The site on this target, a Ysc84 actin-binding domain-containing protein from unclassified Candidatus Omnitrophota, posed a problem of shape and polarity. Its loops and strands were rich in glycine and alanine, which offer little side chain to grip and leave backbone groups accessible, while larger hydrophobic and charged residues lay among them. A binder had to cover this surface without burying polar groups unpaired.

Target sequence: MLKRVLSVLVLAGIASVGFQTTSYADAELDGRIREARLVLNEIMAAPDHSIPEELFAKCKAIAIYPNVLKAGFIIGGRFGKGVVLSKDANGKWGPVAFSTIGGGSWGLQIGGSATDLILVIMNERGMDGLLSSNFKLGADAAVAAGPIGRTADASTDLTLKAGVLAYSRSRGLFAGIALDGAVLTEDNNSNTIYYGKPMTSREILISQSAQIQPSSKELIDTLNDYSARWPQRTGK

Starting design, a 70-residue minibinder: SEEIQEQLDEAFYEFLEGFREINEEFWDYLRENADNDDEEAYEEYLKEYYKKQRDLEKEYDEEVIEILSQ

Predicted structure:
């Protein structure tokens, strides 16, 4: 008799909880967003090794790939999972899209070191590449190692010509990796899981029709905070 | 071993310095050619820039393997 009463109360409670637990959250995707924010903050905490505030304020989009791994011995290249965000017409950062990076140079497996990678998209060719199914760095848009430090001499005109700027760290140090031939790929499966419906990167990044999810708000706020600093640190 | 780790650290710091020099050369090129609209010259420069990066990374990878193989 007592077990029958408990079973009825548990079933009623499960129904209520079940209705509230149909969230878009996947622990891996939420983790990827958190890691992206940590990578961003680590790069920006080192003034001599940070993204210049002018570039950060004027870019069109940012892609962040935590823990990019060098591929195995036989088929070289790099593999990483990351996030992409873009600004709306008011310069505010919008909802997150998911992306992967793969390919690149042939090479031998190197033990131990993952590389954190940030790509800053400065021009329309780079933005058009992000919206394609496969964005081939170096071919579809030029990619260059970005200037370092908040006060580095990097005029907007020069950075528009360079197009896609790369900031990378390995072992906590500012590092370089060869990105020519690397491919950025739209991760529509992750977009679908995260938003609970099919969403393309164009719908997320350009139309900004996706609803901002709770797990991405801290990253978006962080990006908005960094973007706001440049007018207050006038370069005039 | 501690000796191997020191060799790996030295190889890594040399790689970082070489990459920094390649990057400084790239930005110097852009500044020196700010008013130059010759897209073919720019594309040719980009090929050399990418080749330098690949060659440096390859040299680093080979050195690491050599250190780990001793």
């Amino acid at each position: 008799m007592l077990k029958r009463v408990l079973s009825v109360l548990v079933l009623a409670g499960i129904a209520s909880v079940g209705f509230q637990t149909t969230s878009y959250a996947d622990a891996e995707l939420d983790g990827r967003i958190r890691e992206a924010r940590l990578v961003l903050n680590e790069i920006m905490a080192a003034p001599d090794h940070s993204i210049p505030e002018e570039l950060f304020a004027k870019c069109k989009a940012i892609a962040i790939y935590p823990n990019v791994l060098k591929a195995g011995f036989i088929i070289g290249g790099r593999f990483g999972k990351g996030v992409v965000l873009s600004k709306d017409a008011n310069g505010k950062w919008g909802p997150v899209a998911f992306s992967t990076i793969g390919g690149g140079s042939w090479g031998l497996q190197i033990g131990g070191s993952a590389t954190d990678l940030i790509l800053v998209i400065m021009n329309e060719r780079g933005m058009d590449g992000l919206l394609s199914s496969n964005f081939k760095l170096g071919a579809d848009a030029a990619v260059a190692a970005g200037p370092i430090g908040r006060t580095a001499d990097a005029s907007t005109d020069l950075t528009l010509k360079a197009g896609v700027l790369a900031y990378s760290r390995s072992r906590g140090l500012f590092a370089g990796i060869a990105l020519d031939g690397a491919v950025l790929t739209e991760d529509n499966n992750s977009n679908t899981i995260y938003y609970g419906k099919p969403m393309t990167s164009r719908e997320i990044l350009i139309s900004q029709s996706a609803q901002i999810q709770p797990s991405s708000k801290e990253l978006i706020d962080t990006l908005n905070d960094y973007s706001a600093r440049w007018p207050q640190r006038t370069g005039k | 071993s501690e000796e191997i780790q020191e060799q790996l650290d030295e190889a890594f710091y040399e790689f970082l310095e070489g990459f920094r020099e390649i990057n400084e050369e790239f930005w110097d090129y852009l500044r020196e050619n700010a008013d130059n609209d010759d897209e073919e010259a720019y594309e040719e420069y980009l090929k050399e820039y990418y080749k330098k990066q690949r060659d440096l990374e390859k040299e680093y990878d080979e050195e690491v393997i050599e250190i780990l193989s001793q």

The binder met the site with two helices. Each mutant was built on the best design so far, the incumbent, and compared with it. All structures and effects came from computational prediction, and none was measured.

## Mutant 1

The Leu16Trp/Asp61Trp mutant was predicted to behave as a weaker binder than the incumbent. On helix 1, Trp16 lay against target Leu173 and Ala175, as the leucine had, so its extra bulk found no new partner. On helix 2, Trp61 rested on target Trp106 but gave up the aspartate's salt bridge to target Lys70. Elsewhere, binder Leu30 gained target Leu158, and binder Leu46 lost target Ala142. The missing charge pair was a plausible cost, although the two substitutions could not be separated.

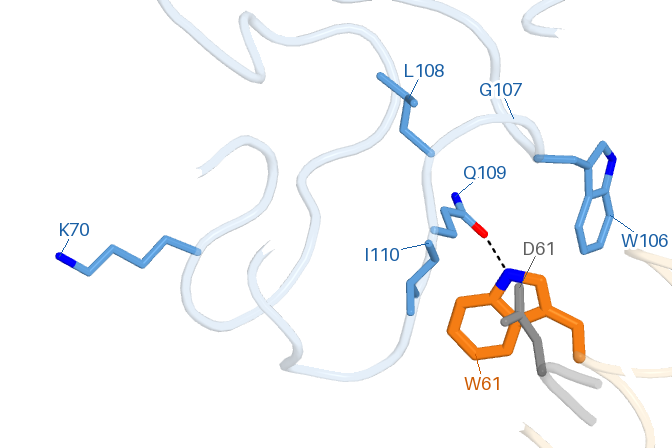
Asp61Trp near target Lys70, Trp106 and Leu108, with the old side chain in gray, the new one in orange and target residues in blue. Dashes in these pictures mark polar contacts in a single prediction; a bond that most other predictions lack is treated as absent in the text.

## Mutant 2

Benchmarked against the incumbent, Phe12Val/Arg54Val/Ile65Phe ranked far lower for predicted binding. No reliable pose emerged, leaving only the old contacts to interpret. Binder Phe12 had rested on target Arg171 and Leu173, binder Arg54 had paired with target Asp180, and binder Ile65 had met target Leu108. Valine could supply neither the ring's reach nor the arginine's charge, and either loss may have mattered.

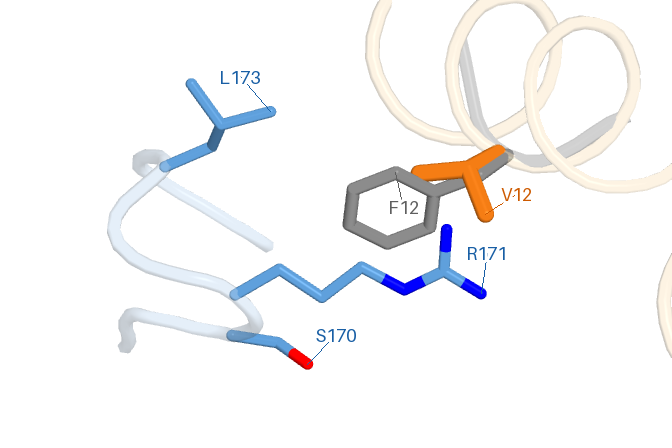
Phe12Val, superimposed on the earlier design's pose, with target Ser170, Arg171 and Leu173.

## Mutant 3

Computational assessment placed Phe12Val/Arg31Leu far below the incumbent, again without a dependable binding mode. Binder Arg31 had only grazed target Asp153 and Leu158, whereas Phe12 had been well seated on helix 1. Suspicion therefore fell on the shared valine, which was probably too short to cover the target's Arg171 and Leu173.

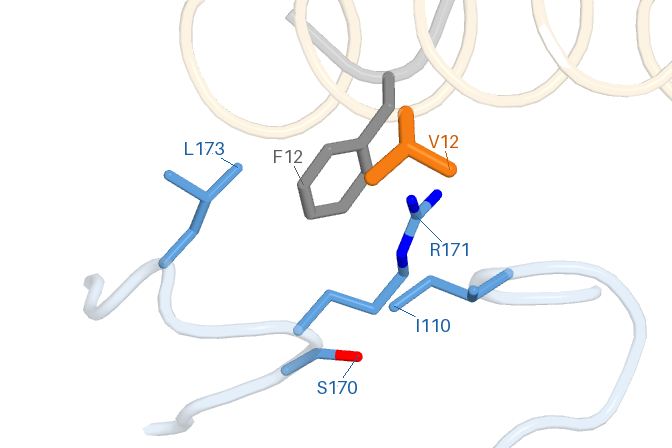
Phe12Val with target Ile110, Ser170, Arg171 and Leu173.

## Mutant 4

For Leu30Arg/Tyr42Phe, the predicted outcome was a large loss of affinity. The binder could not be placed with confidence. Its Leu30, on helix 1, had sat at the edge of target Leu158, Lys161 and Ala162, so arginine would have brought positive charge close to a lysine. Its Tyr42, on helix 2, had leaned on that lysine and hydrogen-bonded to its backbone through a hydroxyl that phenylalanine lacks. This mutant alone could not distinguish the two effects.

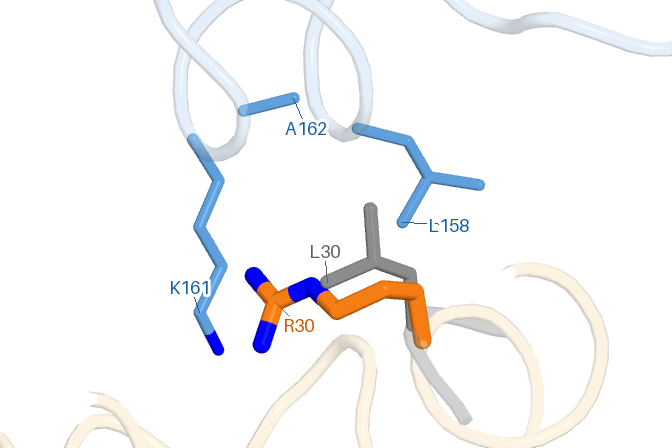
Leu30Arg, overlaid on the earlier design's pose, with target Leu158, Lys161 and Ala162.

## Mutant 5

The Phe12Ile/Asn33Leu mutant was modelled as a poorer binder than the incumbent. Binder Ile12 contacted target Ile110 in place of Arg171 and Leu173. Binder Asn33 had brushed target Lys161, but Leu33 found no lasting partner, and the backbone hydrogen bond from binder Asn36 to that lysine disappeared. As with valine, a branched aliphatic side chain seemed a poor replacement for the flat ring at position 12, though Asn33Leu may have contributed.

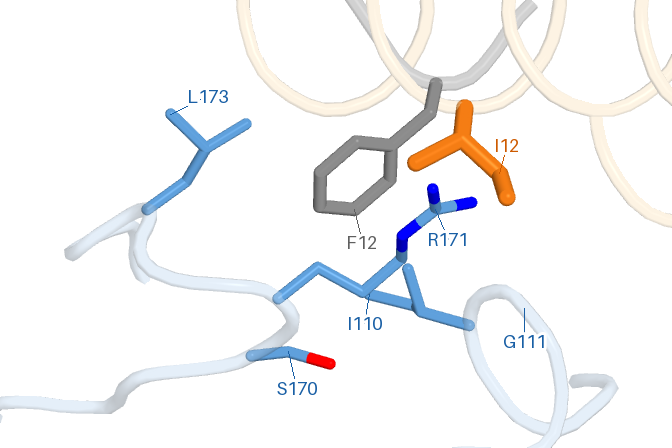
Phe12Ile with target Ile110, Arg171 and Leu173.

## Mutant 6

Compared with the incumbent, Leu30Phe/Ala34Ile/Glu57Leu ranked much lower for predicted binding, and its placement was uncertain. Binder Leu30 and Ala34 had made only glancing contact near target Leu158. Binder Glu57, on helix 2, had formed a salt bridge with target Arg78 and a hydrogen bond with target Ser105. Leucine could do neither, which suggested one cause, but crowding by the larger helix 1 residues was also possible.

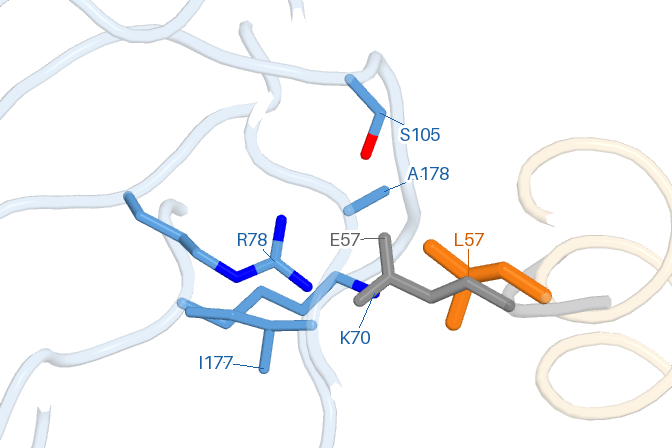
Glu57Leu, superimposed on the earlier design's pose, with target Lys70, Arg78 and Ser105.

## Mutant 7

The prediction put Phe12Trp/Trp27Glu far below the incumbent and yielded no trustworthy complex. Binder Trp27, on helix 1, had hydrogen-bonded to the backbone of target Ala145 while nestling among target Gly146, Pro147, Leu158, Thr159, Ala162 and Leu165. Glutamate would have put a charge into this largely nonpolar pocket and removed the hydrogen-bond donor. That likely damage obscured whether a larger ring could fit at binder position 12.

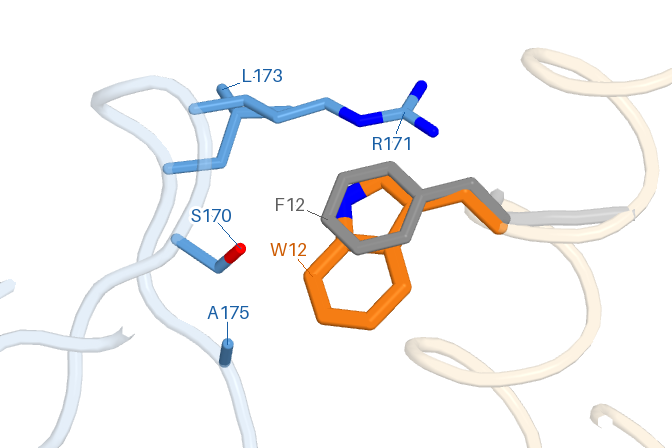
Phe12Trp, overlaid on the earlier design's pose, with target Arg171, Leu173 and Ala175.

## Mutant 8

With Asp9Tyr/Asn36Gln/Tyr49Ile, a steep fall in affinity was predicted. No pose was convincing. Tyrosine removed the charge that had paired binder Asp9 with target Arg171. On helix 2, isoleucine removed both the ring that had covered target Ala144 and the hydroxyl that had bonded to the backbone of target Ala145. Binder Asn36 had reached target Lys161 through its own backbone, making its substitution a less obvious cause.

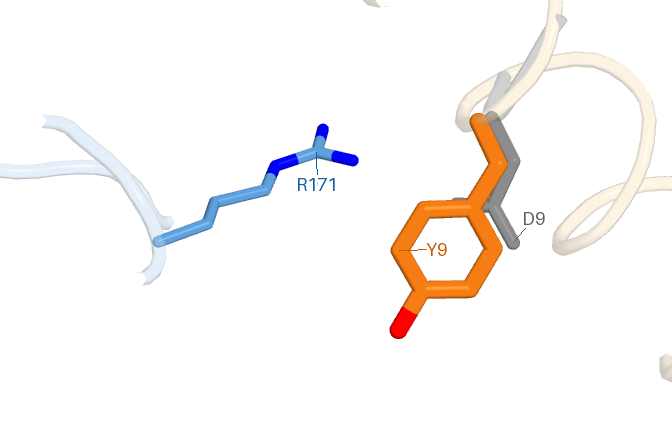
Asp9Tyr, superimposed on the earlier design's pose, with target Arg171.

## Mutant 9

The Phe19His/Glu57Gln mutant was expected to be a severely compromised binder, and its docking was unresolved. Binder Phe19, on helix 1, had covered target Gly176 and Ile177, a surface probably less suited to the smaller, more polar histidine. Gln57 kept the glutamate's size and could still form hydrogen bonds, but had no charge for target Arg78. Like Glu57Leu, it was consistent with a need for the acid without proving one.

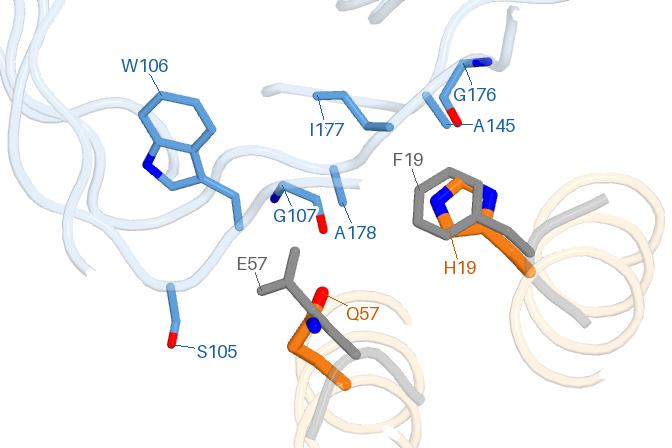
Phe19His and Glu57Gln with target Ser105, Gly176, Ile177 and Ala178.

## Mutant 10

Benchmarked against the incumbent, Leu16Ala ranked higher for predicted binding, and it became the new incumbent. Binder Leu16 had contacted target Leu173 and Ala175, whereas alanine merely skimmed target Phe174. However, binder Phe12, one helical turn away, now reached Ala175. Removing bulk apparently let the neighbouring ring settle against this target loop, a reading also compatible with the poorer showing of the mutant carrying Trp16.

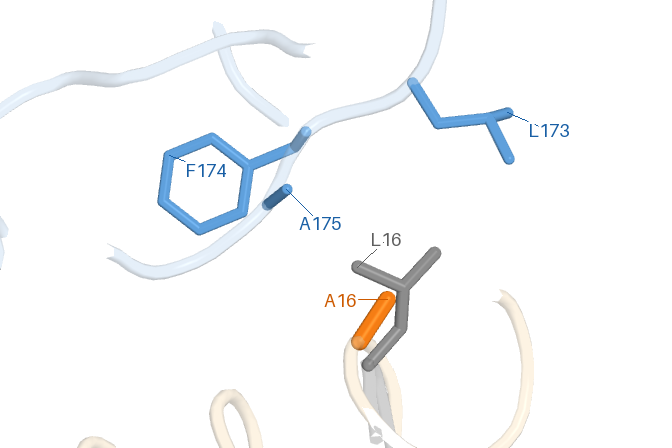
Leu16Ala with target Leu173, Phe174 and Ala175.

## Mutant 11

Modelling placed Phe15Tyr/Arg20Gln/Tyr42Phe above the incumbent, and all three substitutions were carried forward. On helix 1, Phe15 had by then only a marginal contact with target Gly176, and the tyrosine hydroxyl added a hydrogen bond to that glycine's accessible backbone. Binder position 20 exchanged a faint contact with target Ile148 for one with target His49. Binder Phe42 lost the hydrogen bond to target Lys161 and scarcely reached it, while binder Ala16 now met target Ala175.

The new hydrogen bond was an attractive explanation, but was not isolated. Because Tyr42Phe was tolerated here, Leu30Arg became the likelier cause of the result in mutant 4.

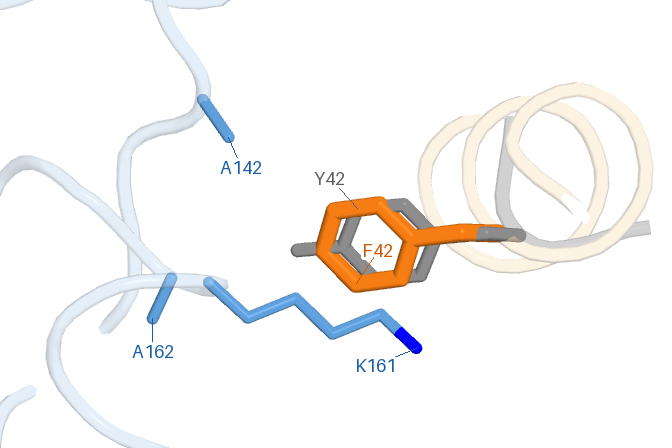
Tyr42Phe with target Ala142, Lys161 and Ala162.

## Mutant 12

For Phe26Leu/Asn36Asp/Tyr49Arg, the prediction was a large loss of affinity, with no credible pose. Binder Phe26 had covered target Ala144 and Ala162, and binder Tyr49 had met Ala144 from the other helix while bonding to the Ala145 backbone. Such small target residues plausibly needed broad rings over them, which neither leucine nor arginine supplied. Binder Asp36 could in principle have kept its backbone bond to target Lys161.

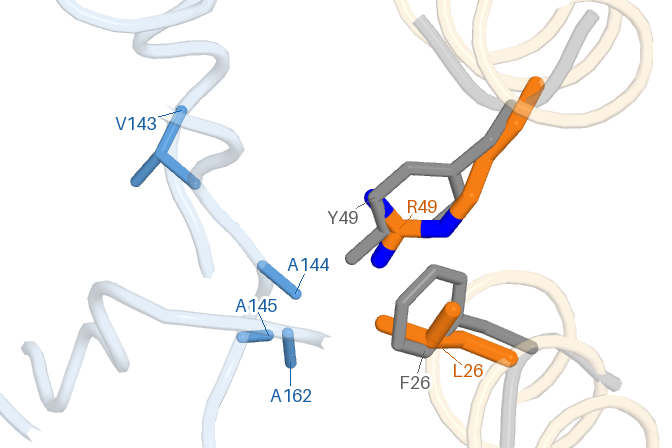
Tyr49Arg and Phe26Leu, overlaid on the earlier design's pose, with target Val143, Ala144, Ala145 and Ala162.

## Mutant 13

The Tyr29Trp/Ala34Ile mutant was predicted to behave as an improved binder, and it replaced the incumbent. Binder position 29 made no persistent target contact with either ring. Binder Ile34 extended a slight touch on target Leu158 into packing against both Leu158 and Lys161, whose long side chain offers nonpolar surface. Binder Leu30 also engaged that lysine, binder Glu39 formed a salt bridge with it, and binder Phe42 gained target Ala142, although the backbone bond from binder Asn36 was lost.

These contacts pointed to Ile34, without excluding an indirect effect of Trp29. They also suggested that the other substitutions had been the problem in mutant 6.

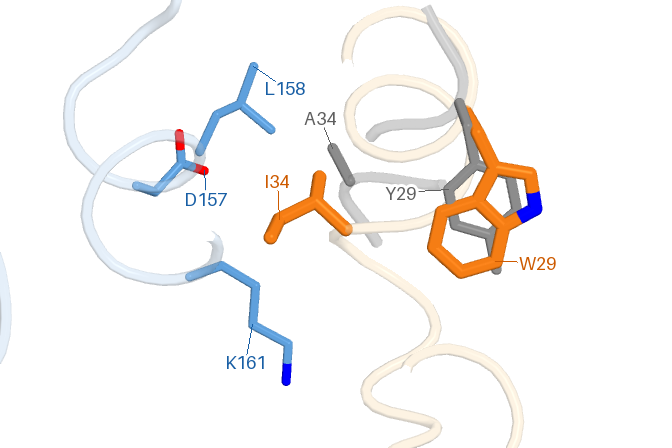
Ala34Ile and Tyr29Trp with target Asp157, Leu158 and Lys161.

## Mutant 14

Set against the incumbent, Phe26Tyr ranked lower for predicted binding. The ring kept target Ala144 but lost Ala162. Binder Trp27 also lost Ala162, binder Asn23 lost a hydrogen bond to the backbone of target Gly146, and binder Gln53 left target Ala178. Unlike the hydroxyl added at position 15, this one found no partner on the target, and it probably displaced a closely fitted region.

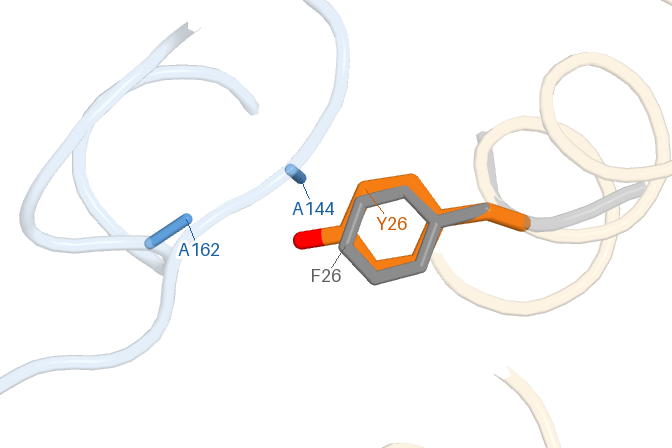
Phe26Tyr with target Ala144 and Ala162.

## Mutant 15

The calculation placed Trp27Tyr/Gln53Ile/Leu68Met far below the incumbent, with no well-defined pose. The pocket around binder Trp27 by then also included target Thr151 and Ala154. Tyrosine, though aromatic, would have filled less of it and presented its donor in a different place. The helix 2 substitutions may also have disturbed the contacts of Gln53 with target Ala178 and of Leu68 with target Ile110.

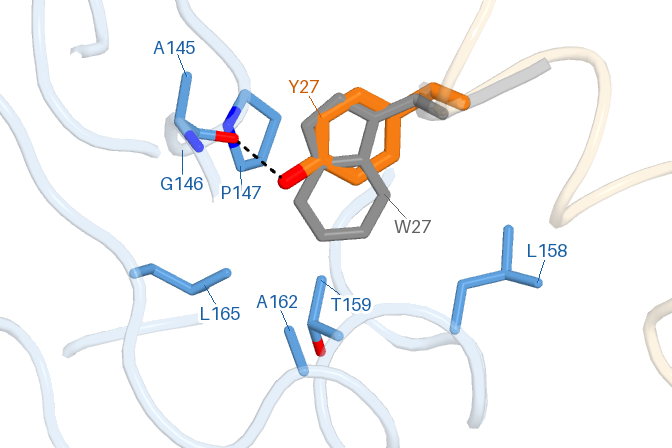
Trp27Tyr with target Ala145, Pro147, Leu158, Ala162 and Leu165.

## Mutant 16

For Trp27Val/Phe42Gln, affinity was predicted to drop sharply, and no firm pose was obtained. Valine would have left much of the tryptophan's pocket empty and could not bond to the backbone of target Ala145. Glutamine put a polar group where binder Phe42 had rested on target Ala142 and Lys161. Charged, aromatic and aliphatic replacements of Trp27 had thus all accompanied large predicted losses, though never as single substitutions.

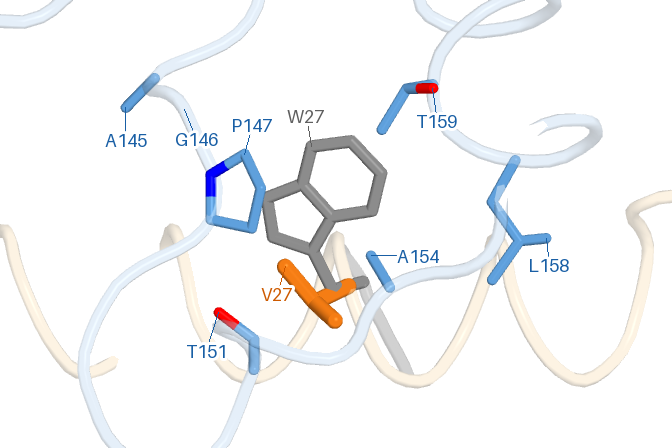
Trp27Val, superimposed on the earlier design's pose, with target Ala145, Pro147, Thr151, Ala154 and Leu158.

## The resulting design and the target's preferences

The best design was mutant 13, which carried Phe15Tyr, Leu16Ala, Arg20Gln, Tyr29Trp, Ala34Ile and Tyr42Phe. It ranked far above the start for predicted binding, and its interface was modelled with confidence.

Final sequence: SEEIQEQLDEAFYEYAEGFQEINEEFWDWLRENIDNDDEEAFEEYLKEYYKKQRDLEKEYDEEVIEILSQ

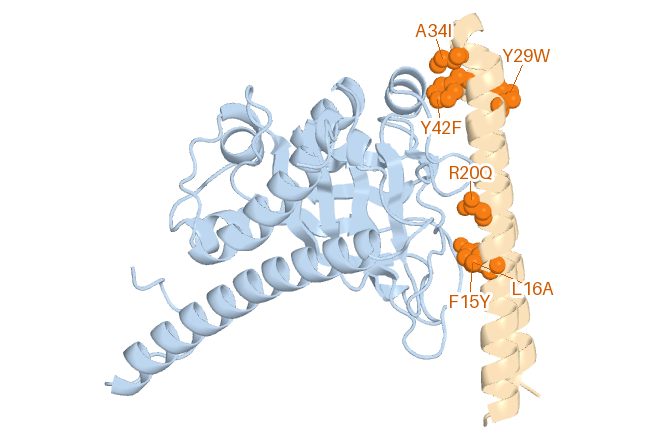
The whole final complex, with the target in pale blue, the binder in pale orange and the side chains that differ from the start as orange spheres.

The predictions favored a binder that laid aromatic rings over the target's small residues and paired its exposed backbone. Binder Trp27 filled the pocket around target Pro147 and Leu158, with phenylalanines at binder positions 12, 19 and 26 covering other nonpolar patches. Binder Tyr15, Tyr49 and the untested Tyr50 bonded to the backbone of target Gly176, Ala145 and Val143, respectively. A small residue was preferred at binder position 16, and nonpolar side chains at 30, 34 and 42 suited the surface around target Lys161.

The favored designs also kept complementary charges: binder Asp9 with target Arg171, Glu39 with target Lys161, Arg54 with target Asp180, Glu57 with target Arg78, and Asp61 with target Lys70. Most of these preferences were inferred from combined substitutions, and only those at positions 16 and 26 were isolated. On that evidence, the predictions argued against shrinking the contact rings, neutralizing paired charges, placing positive charge beside target Lys161, or adding a hydroxyl to binder Phe26.